Engineer: The target is a TusA family sulfurtransferase from Burkholderiaceae, and the binder is a nanobody.

Target sequence: MEPNARFDAEWDAGDLGCGELLLKLRVKLRAMPGRIIRLIARDRGAIEDIPSYCRITGHRLLMADPEQGIFFIQARD

Starting nanobody: QVQLVESGGGLVQAGGSLRLSCAASGFTSSISYTAWYRQAPGKEREWVAAIFSRDGSTKYADSVKGRFTISRDNAKNTVYLQMNSLKPEDTAVYYCYVNAEDDYWGQGTQVTVSA

Modelled complex:
């Protein structure tokens, strides 16, 4: 709620499943090194996969709200 | 139909300048950021610069920092890349990329920098 979390870009992935969401997320993060994306996801499988995707790829998961499906991800350099 | 049209490429001598334009049309959703990429023959496409819609901030690849400037004219829905102090190594096809609800790419514009 407070503070208003900082982000540079936003993407509403809607109901995209984990495979498709992560493939598109990879493309988006490549164009924004060091910058923060606010990701909105509704598919429960995709939501569960986002934290491990960040660990594996080296992107930094700054904030996660799995109940709301909201994630702040800082793209690696 | 969404379209991205790059223009402003051409042949220029080393040390010269060019200004690329990326005119966007047909967008009905918010653009989150716009970026420039480039691809030289035999090389992978590499990111060059980005401008973020939320705060107008910019980011540059180390290879172009201080020489290139990305900017946006919201009234014309156009993003520019001002390229100064051009080097032969800058020779490439330059592509506009737009992040919105999906990924959008332009057709590319050739920049050739002669020694």
């Amino acid at each position: 709620m407070e503070p208003n979390a900082r982000f540079d870009a936003e993407w509403d992935a809607g109901d995209l499943g984990c495979g498709e969401l992560l493939l598109k997320l990879r493309v988006k993060l490549r164009a924004m090194p060091g910058r923060i994306i606010r990701l909105i996801a509704r598919d429960r499988g995709a939501i569960e996969d986002i934290p491990s995707y960040c660990r594996i790829t080296g992107h930094r998961l700054l904030m996660a709200d799995p109940e709301q499906g909201i994630f702040f991800i800082q793209a690696r350099d | 139909q969404v379209q991205l049209v790059e223009s402003g490429g051409g042949l220029v001598q080393a040390g010269g300048s060019l200004r690329l334009s990326c005119a966007a049309s047909g967008f009905t959703s918010s653009i989150s950021y716009t970026a420039w990429y480039r691809q030289a023959p035999g090389k992978e496409r590499e990111w060059v610069a980005a401008i973020f819609s939320r705060d107008g901030s910019t980011k540059y690849a180390d290879s172009v920092k201080g020489r290139f400037t990305i900017s946006r004219d919201n009234a014309k829905n156009t993003v520019y890349l001002q390229m100064n102090s051009l080097k032969p190594e800058d020779t490439a096809v330059y592509y506009c990329y737009v992040n919105a609800e999906d990924d959008y790419w332009g057709q590319g514009t050739q920049v050739t920098v002669s020694a």

Where do they meet?

Analyst: At the target's loop and strand from Phe7 to Trp11, its helix carrying Lys24 to Ala31, and the following stretch to Arg35. Numbering is sequential along each chain, not an antibody scheme. Every structure and effect here is computed, not measured.

Engineer: In CDR1, binder Tyr33 rests against target Ala9, Ala31 and Met32 and hydrogen-bonds to the Lys28 backbone. Does tyrosine 33 to phenylalanine weaken binding?

Analyst: Yes, predicted binding falls sharply, with no reliable pose. Losing the hydroxyl probably removes a hydrogen bond this design depends on. The start remains our baseline, which changes only when a mutant beats it.

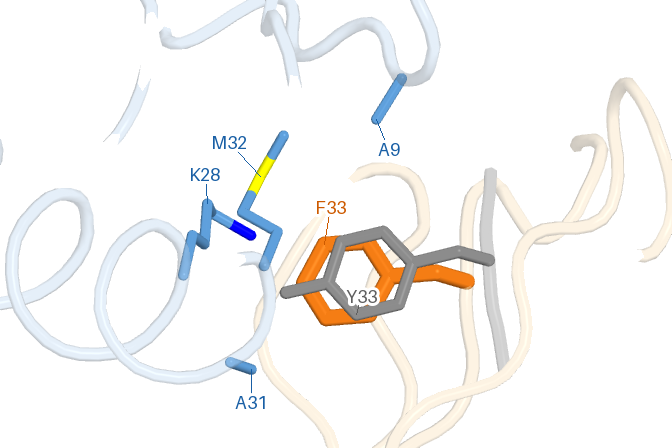
Tyrosine 33 to phenylalanine, old side chain gray and new orange, with target Ala9, Lys28, Ala31 and Met32 in blue. Each close-up shows one of several predicted models, with close polar atoms joined by dashes; the discussion ignores those that don't recur across predictions.

Engineer: Binder Lys59 lies against target Arg35, a like charge, and binder Asp102 pairs with target Lys24. Does combining tyrosine 33 to asparagine, lysine 59 to proline and aspartate 102 to glutamine raise, lower or preserve binding?

Analyst: It lowers predicted binding greatly, leaving no trustworthy complex. An aromatic ring and a salt bridge go together, and proline may distort the backbone, so the cause is unclear.

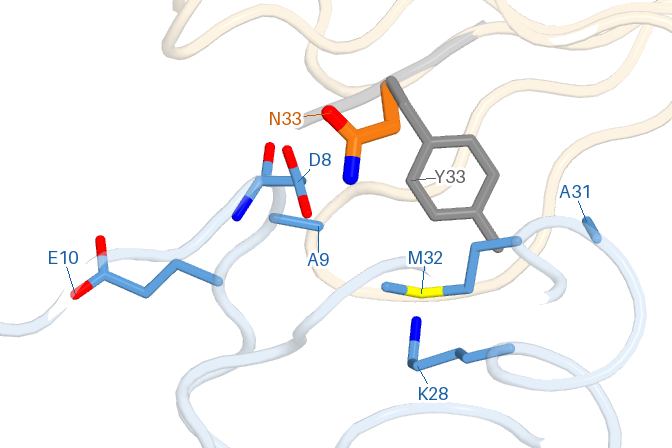
Tyrosine 33 to asparagine, overlaid on the baseline pose near target Ala9, Lys28, Ala31 and Met32.

Engineer: In CDR2, Phe52 contacts target Asp8, Met32 and Arg35. Do tyrosine 33 to valine, phenylalanine 52 to tyrosine and aspartate 102 to proline together hurt or help?

Analyst: They hurt badly in the prediction, and placement becomes uncertain. Valine may be too short to replace the ring, though the other edits could contribute.

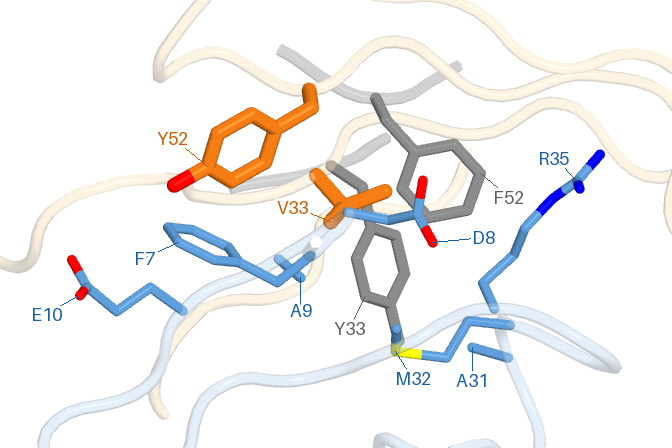
Phenylalanine 52 to tyrosine and tyrosine 33 to valine, with target Asp8, Ala9, Met32 and Arg35.

Engineer: Binder Ser32 touches target Ala9 and hydrogen-bonds to the Glu10 backbone. My colleague thinks serine 32 to asparagine binds more poorly. Is that true?

Analyst: No, it is predicted to bind more strongly and becomes the baseline. Asn32 keeps both contacts, perhaps reaching the strand more comfortably. Binder Tyr37 gains a hydrogen bond to the target's Val27 backbone, and binder Asp55 a salt bridge with Arg35, while binder Thr58, Lys59 and Asn99 lose contacts.

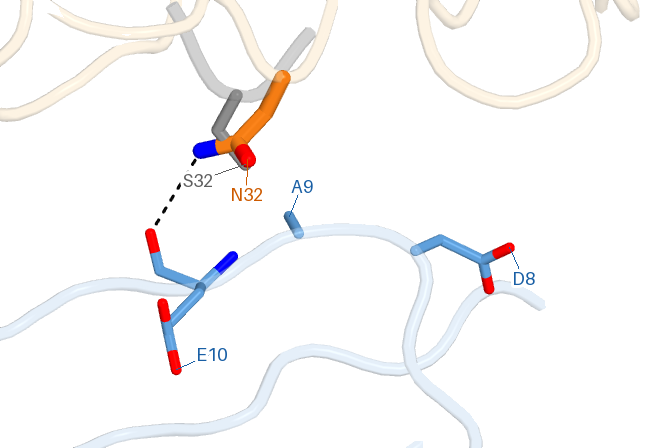
Serine 32 to asparagine, with target Asp8, Ala9 and Glu10.

Engineer: In CDR3, Asn99 only grazes target Ala9 and Lys28, and Ala100 grazes target Glu10. Would a mutant with tyrosine 33 to phenylalanine, asparagine 99 to aspartate and alanine 100 to threonine outcompete the baseline?

Analyst: No, it is expected to lose. Asp99 forms a salt bridge with target Lys28, and Thr100 makes little contact. Phe33 lies against target Lys28 and Ala31 but lacks tyrosine's hydrogen bond and its Ala9 and Met32 contacts, which may outweigh the gain.

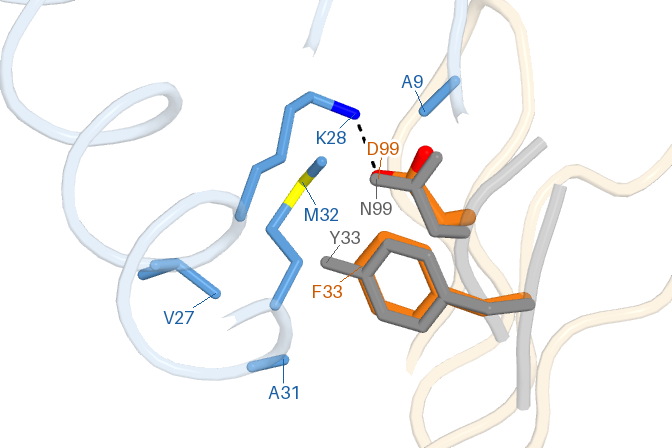
Tyrosine 33 to phenylalanine and asparagine 99 to aspartate, with target Ala9, Lys28, Ala31 and Met32.

Engineer: Binder Ser57 hydrogen-bonds to target Arg35. Does serine 57 to glutamine weaken binding?

Analyst: No, it strengthens modelled binding and is carried forward. Gln57 keeps the bond and also lies against Arg35, so its extra length probably helps. Binder Lys59 now touches Arg35 and bonds to the target's Pro33 backbone, though binder Arg54 loses its bond to the Phe7 backbone.

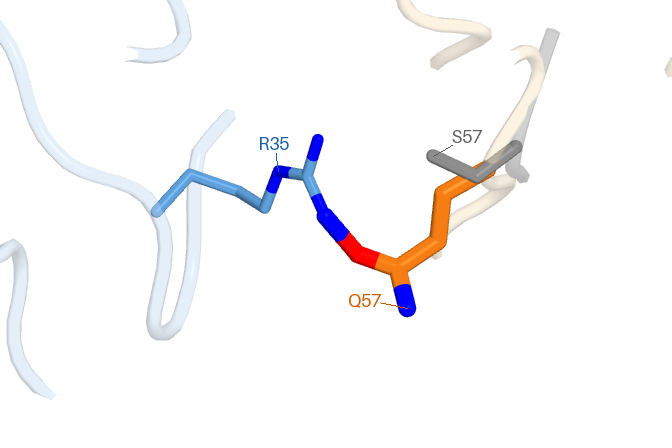
Serine 57 to glutamine, with target Arg35.

Engineer: Binder Asp55 pairs with target Arg35 but sits near the like charge of Asp8. Do tyrosine 33 to phenylalanine, phenylalanine 52 to valine and aspartate 55 to glutamine raise, lower or preserve binding?

Analyst: They lower predicted binding steeply, and no dependable pose emerges. Removing both a ring and a negative charge beside Arg35 may add to the loss of the tyrosine hydroxyl.

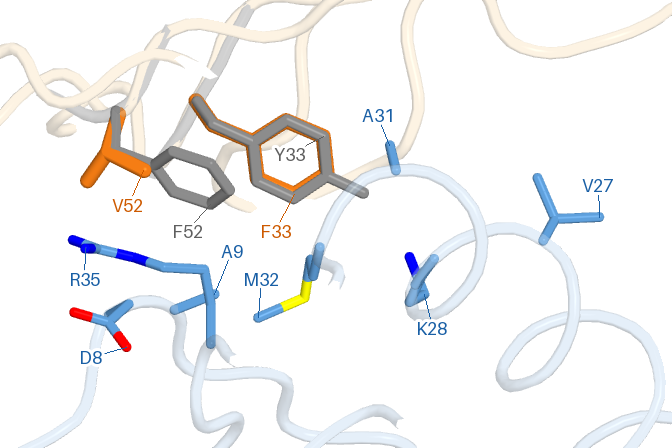
Tyrosine 33 to phenylalanine and phenylalanine 52 to valine, overlaid on the baseline pose near target Lys28, Met32 and Arg35.

Engineer: Binder Lys59 contacts target Pro33 and Arg35, and binder Asp103 pairs with target Lys28. Do tyrosine 33 to valine, lysine 59 to isoleucine and aspartate 103 to glutamine hurt or help?

Analyst: They hurt computed binding severely, with no clear placement. Valine and isoleucine have no hydrogen-bonding side-chain groups and glutamine has no charge, so several polar links probably disappear at once.

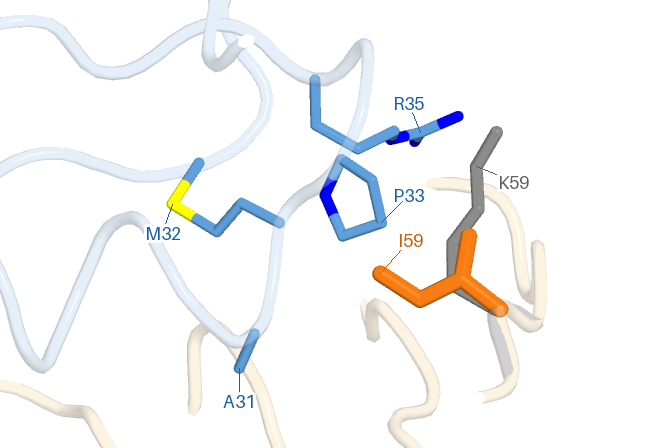
Lysine 59 to isoleucine, overlaid on the baseline pose near target Pro33 and Arg35.

Engineer: Binder Phe52 and Gln57 both lie against target Arg35, while Asn99 hardly engages. My colleague expects poorer binding from phenylalanine 52 to glutamate, glutamine 57 to serine and asparagine 99 to methionine. Do you agree?

Analyst: Yes, predicted binding is far poorer, without a credible pose. Serine undoes an earlier gain, and glutamate would put a negative charge near target Asp8. Either could contribute.

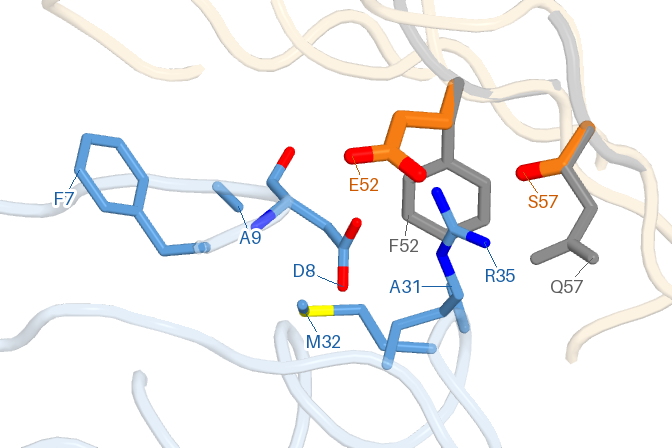
Phenylalanine 52 to glutamate and glutamine 57 to serine, overlaid on the baseline pose near target Asp8, Met32 and Arg35.

Engineer: Binder Asn32 bonds to the target's Glu10 backbone. Would asparagine 32 to leucine, phenylalanine 52 to isoleucine and glutamine 57 to serine outcompete the baseline?

Analyst: No, that mutant is expected to lose heavily, and its position is unresolved. Leucine's side chain cannot bond to the strand, and the other edits may loosen packing around target Arg35.

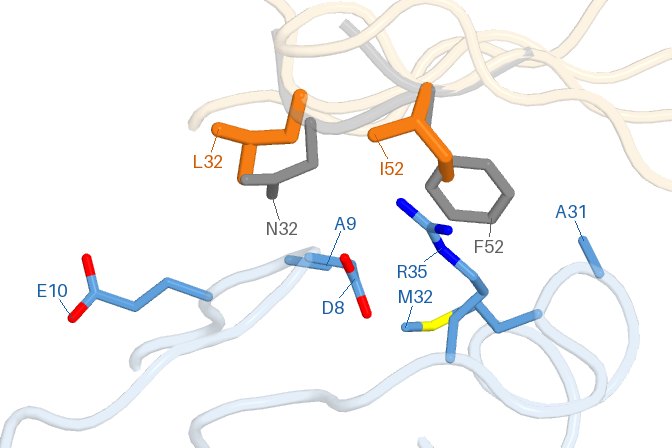
Asparagine 32 to leucine and phenylalanine 52 to isoleucine, overlaid on the baseline pose near target Glu10, Met32 and Arg35.

Engineer: Binder Asn99 still only brushes target Ala9 and Lys28. Does asparagine 99 to aspartate alone weaken binding?

Analyst: No, predicted binding looks about the same, so the baseline keeps asparagine. Asp99 forms a salt bridge with Lys28, and binder Arg54 regains its Phe7 bond. Lys28 already pairs with binder Asp103, so another acid may add little.

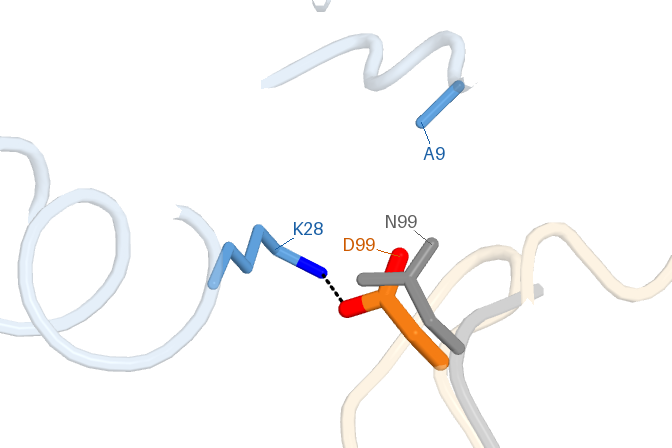
Asparagine 99 to aspartate, with target Ala9 and Lys28.

Engineer: Binder Tyr33 holds the target helix, and Asp55 pairs with target Arg35. Do tyrosine 33 to valine, aspartate 55 to phenylalanine and asparagine 99 to glycine raise, lower or preserve binding?

Analyst: They lower modelled binding drastically, with no convincing complex. The ring at 33 and the charge at 55 are gone, and glycine may loosen CDR3, but these effects cannot be separated.

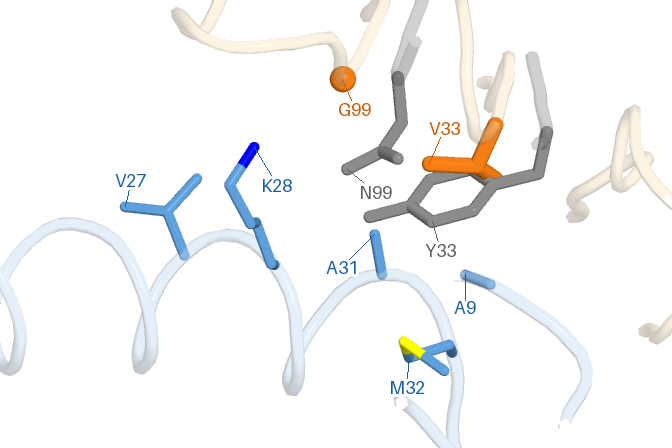
Tyrosine 33 to valine and asparagine 99 to glycine, with target Ala9, Lys28, Ala31 and Met32.

Engineer: Binder Asn32 and Tyr33 bond to the target backbone at Glu10 and Lys28, while Glu101 skims target Trp11. Do asparagine 32 to glutamine, tyrosine 33 to phenylalanine and glutamate 101 to aspartate hurt or help?

Analyst: They help predicted binding, and all three enter the baseline. Gln32 keeps its bond and adds packing against Glu10. Phe33 covers target Ala9, Ala31 and Met32, and Asp101 stays peripheral. Binder Arg54 bonds to Phe7, Asp102 pairs with Lys24, and Trp105 meets Val27. A better grip on the strand may make the hydroxyl dispensable here, but no single edit can take the credit.

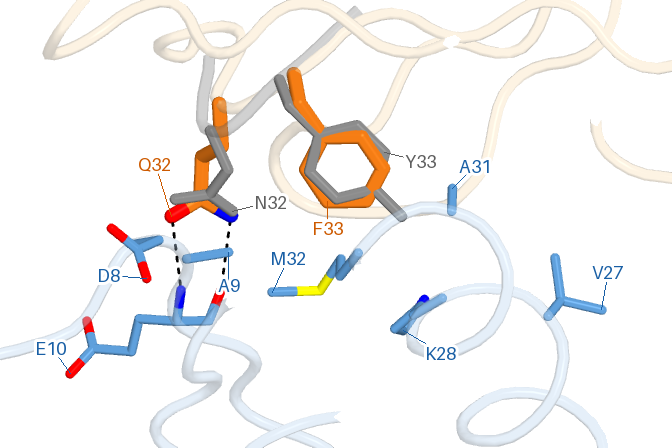
Tyrosine 33 to phenylalanine and asparagine 32 to glutamine, with target Ala9, Glu10, Ala31 and Met32.

Engineer: Binder Asp55 still lies near both target Asp8 and Arg35. Is it true, as my colleague thinks, that aspartate 55 to serine binds more poorly?

Analyst: Yes, it is predicted to bind far more poorly, with no settled pose. This lone edit suggests that the salt bridge to Arg35 is worth more than relief from Asp8's repulsion.

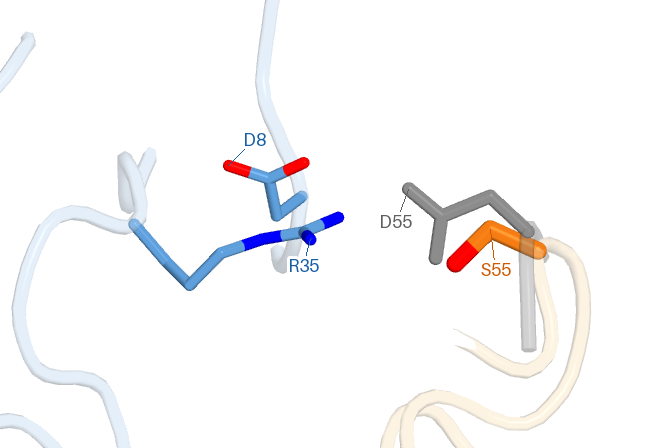
Aspartate 55 to serine, overlaid on the baseline pose near target Asp8 and Arg35.

Engineer: Binder Gln32, Phe33 and Phe52 together cover target Ala9, Glu10, Ala31, Met32 and Arg35. Would glutamine 32 to leucine, phenylalanine 33 to tyrosine and phenylalanine 52 to arginine outcompete the baseline?

Analyst: No, the mutant is expected to lose by a wide margin. It is modelled on another surface: Leu32 meets target Tyr53 and Ile56, Tyr33 meets Cys18, Gly19 and Leu22, and Arg52 pairs with Glu48 and Asp49. At the original site, arginine may be repelled by target Arg35.

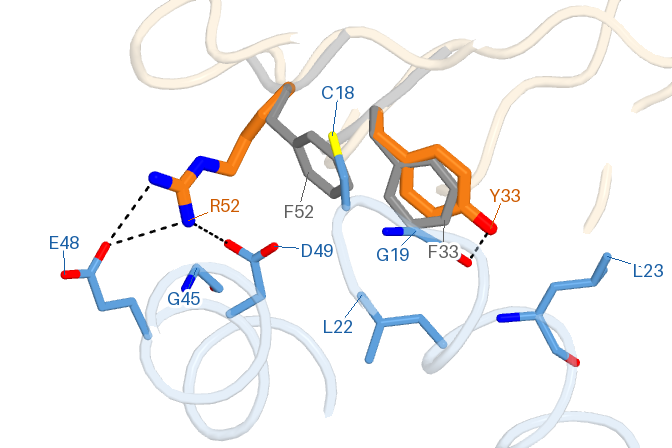
Phenylalanine 33 to tyrosine and phenylalanine 52 to arginine, with the baseline overlaid on the mutant's pose near target Cys18, Leu22, Glu48 and Asp49.

Engineer: Binder Tyr97 rests on target Val27, Asp101 skims Trp11, and Asp103 pairs with Lys28. Do tyrosine 97 to aspartate, aspartate 101 to valine and aspartate 103 to glutamate weaken binding?

Analyst: Yes, predicted binding drops greatly, and the pose is uncertain. Aspartate probably suits nonpolar Val27 poorly, and the longer glutamate could misplace the salt bridge.

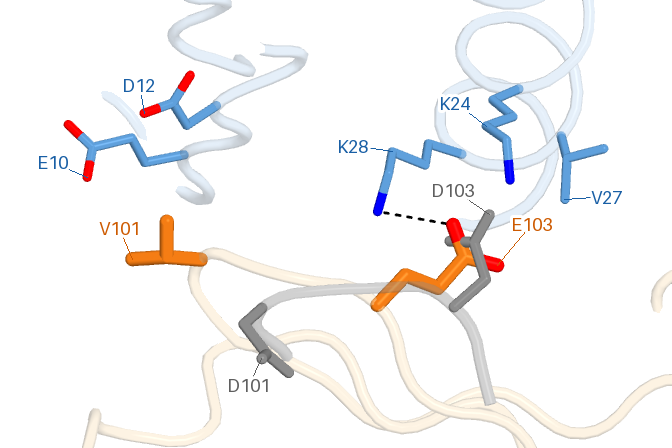
Aspartate 103 to glutamate and aspartate 101 to valine, with target Glu10, Lys24, Val27 and Lys28.

Engineer: Given that Val27 contact, does tyrosine 97 to proline alone raise, lower or preserve binding?

Analyst: It lowers computed binding sharply. Pro97 makes no lasting target contact. Despite some gains elsewhere, binder Phe33 leaves Met32, Trp47 leaves Arg30, and Lys59 loses its Pro33 bond. Besides removing the ring, proline may distort the base of CDR3.

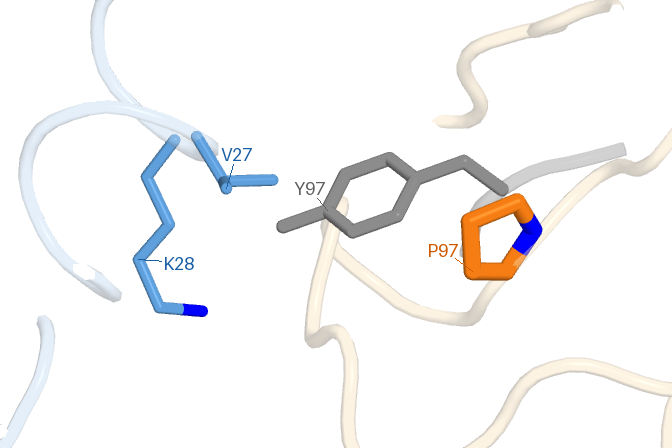
Tyrosine 97 to proline, with target Val27 and Lys28.

Engineer: Binder Arg54 hydrogen-bonds to the target's Phe7 backbone. Does arginine 54 to methionine hurt or help?

Analyst: It hurts predicted binding greatly. Met54 finds no stable partner, and binder Lys59 loses its Pro33 bond and Arg35 packing. Methionine cannot replace arginine as a hydrogen-bond donor, but an earlier baseline manages without that bond, so the contacts explain this only partly.

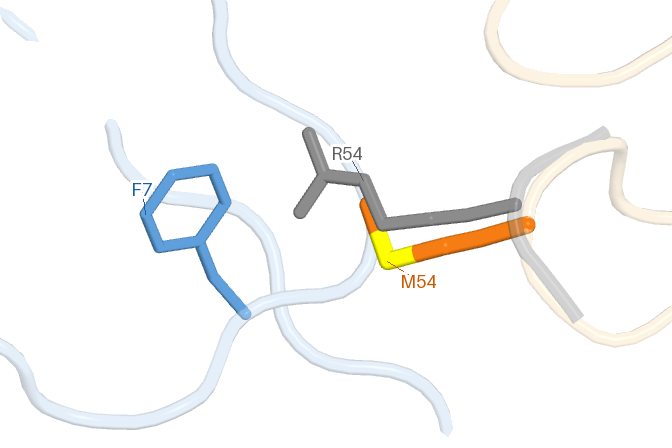
Arginine 54 to methionine, with target Phe7.

Engineer: Which design comes out best?

Analyst: The one carrying serine 32 to glutamine, tyrosine 33 to phenylalanine, serine 57 to glutamine and glutamate 101 to aspartate. Its interface is confidently modelled, and its predicted binding is far better than the start's.

Final sequence: QVQLVESGGGLVQAGGSLRLSCAASGFTSSIQFTAWYRQAPGKEREWVAAIFSRDGQTKYADSVKGRFTISRDNAKNTVYLQMNSLKPEDTAVYYCYVNADDDYWGQGTQVTVSA

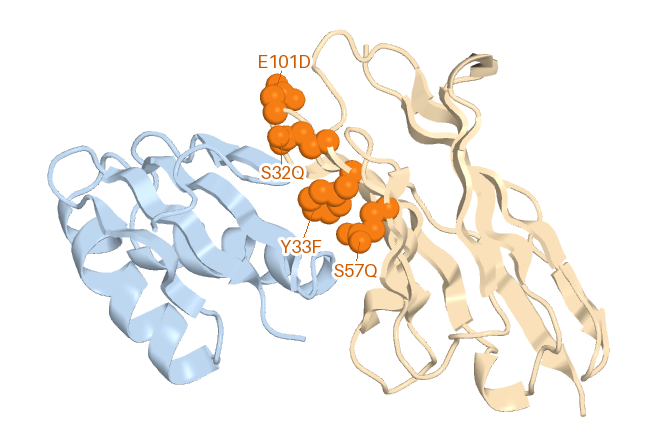
The whole final complex, target pale blue and binder pale orange, with side chains that differ from the start as orange spheres.

Engineer: What does this target want from a binder?

Analyst: The predictions favor an amide at binder position 32 to bond with the target's Glu10 backbone, and an aromatic ring at 33 over Ala9, Ala31 and Met32. Phenylalanine does well there only alongside Gln32 and Asp101. Around target Arg35, they favor glutamine at 57, a negative charge at 55 and probably phenylalanine at 52, with Arg54 reaching the Phe7 backbone. Along the target helix, they favor keeping binder Tyr97 against Val27 and, less certainly, Asp102 and Asp103 opposite Lys24 and Lys28. Framework Tyr37, Trp47 and Trp105 also line that helix, though no edit tests them.

They argue against serine at 55, methionine at 54 and proline at 97 and, from combined edits only, against leucine at 32 or losing the rings at 33 and 52. An extra acid facing the already paired Lys28 brings no clear predicted gain.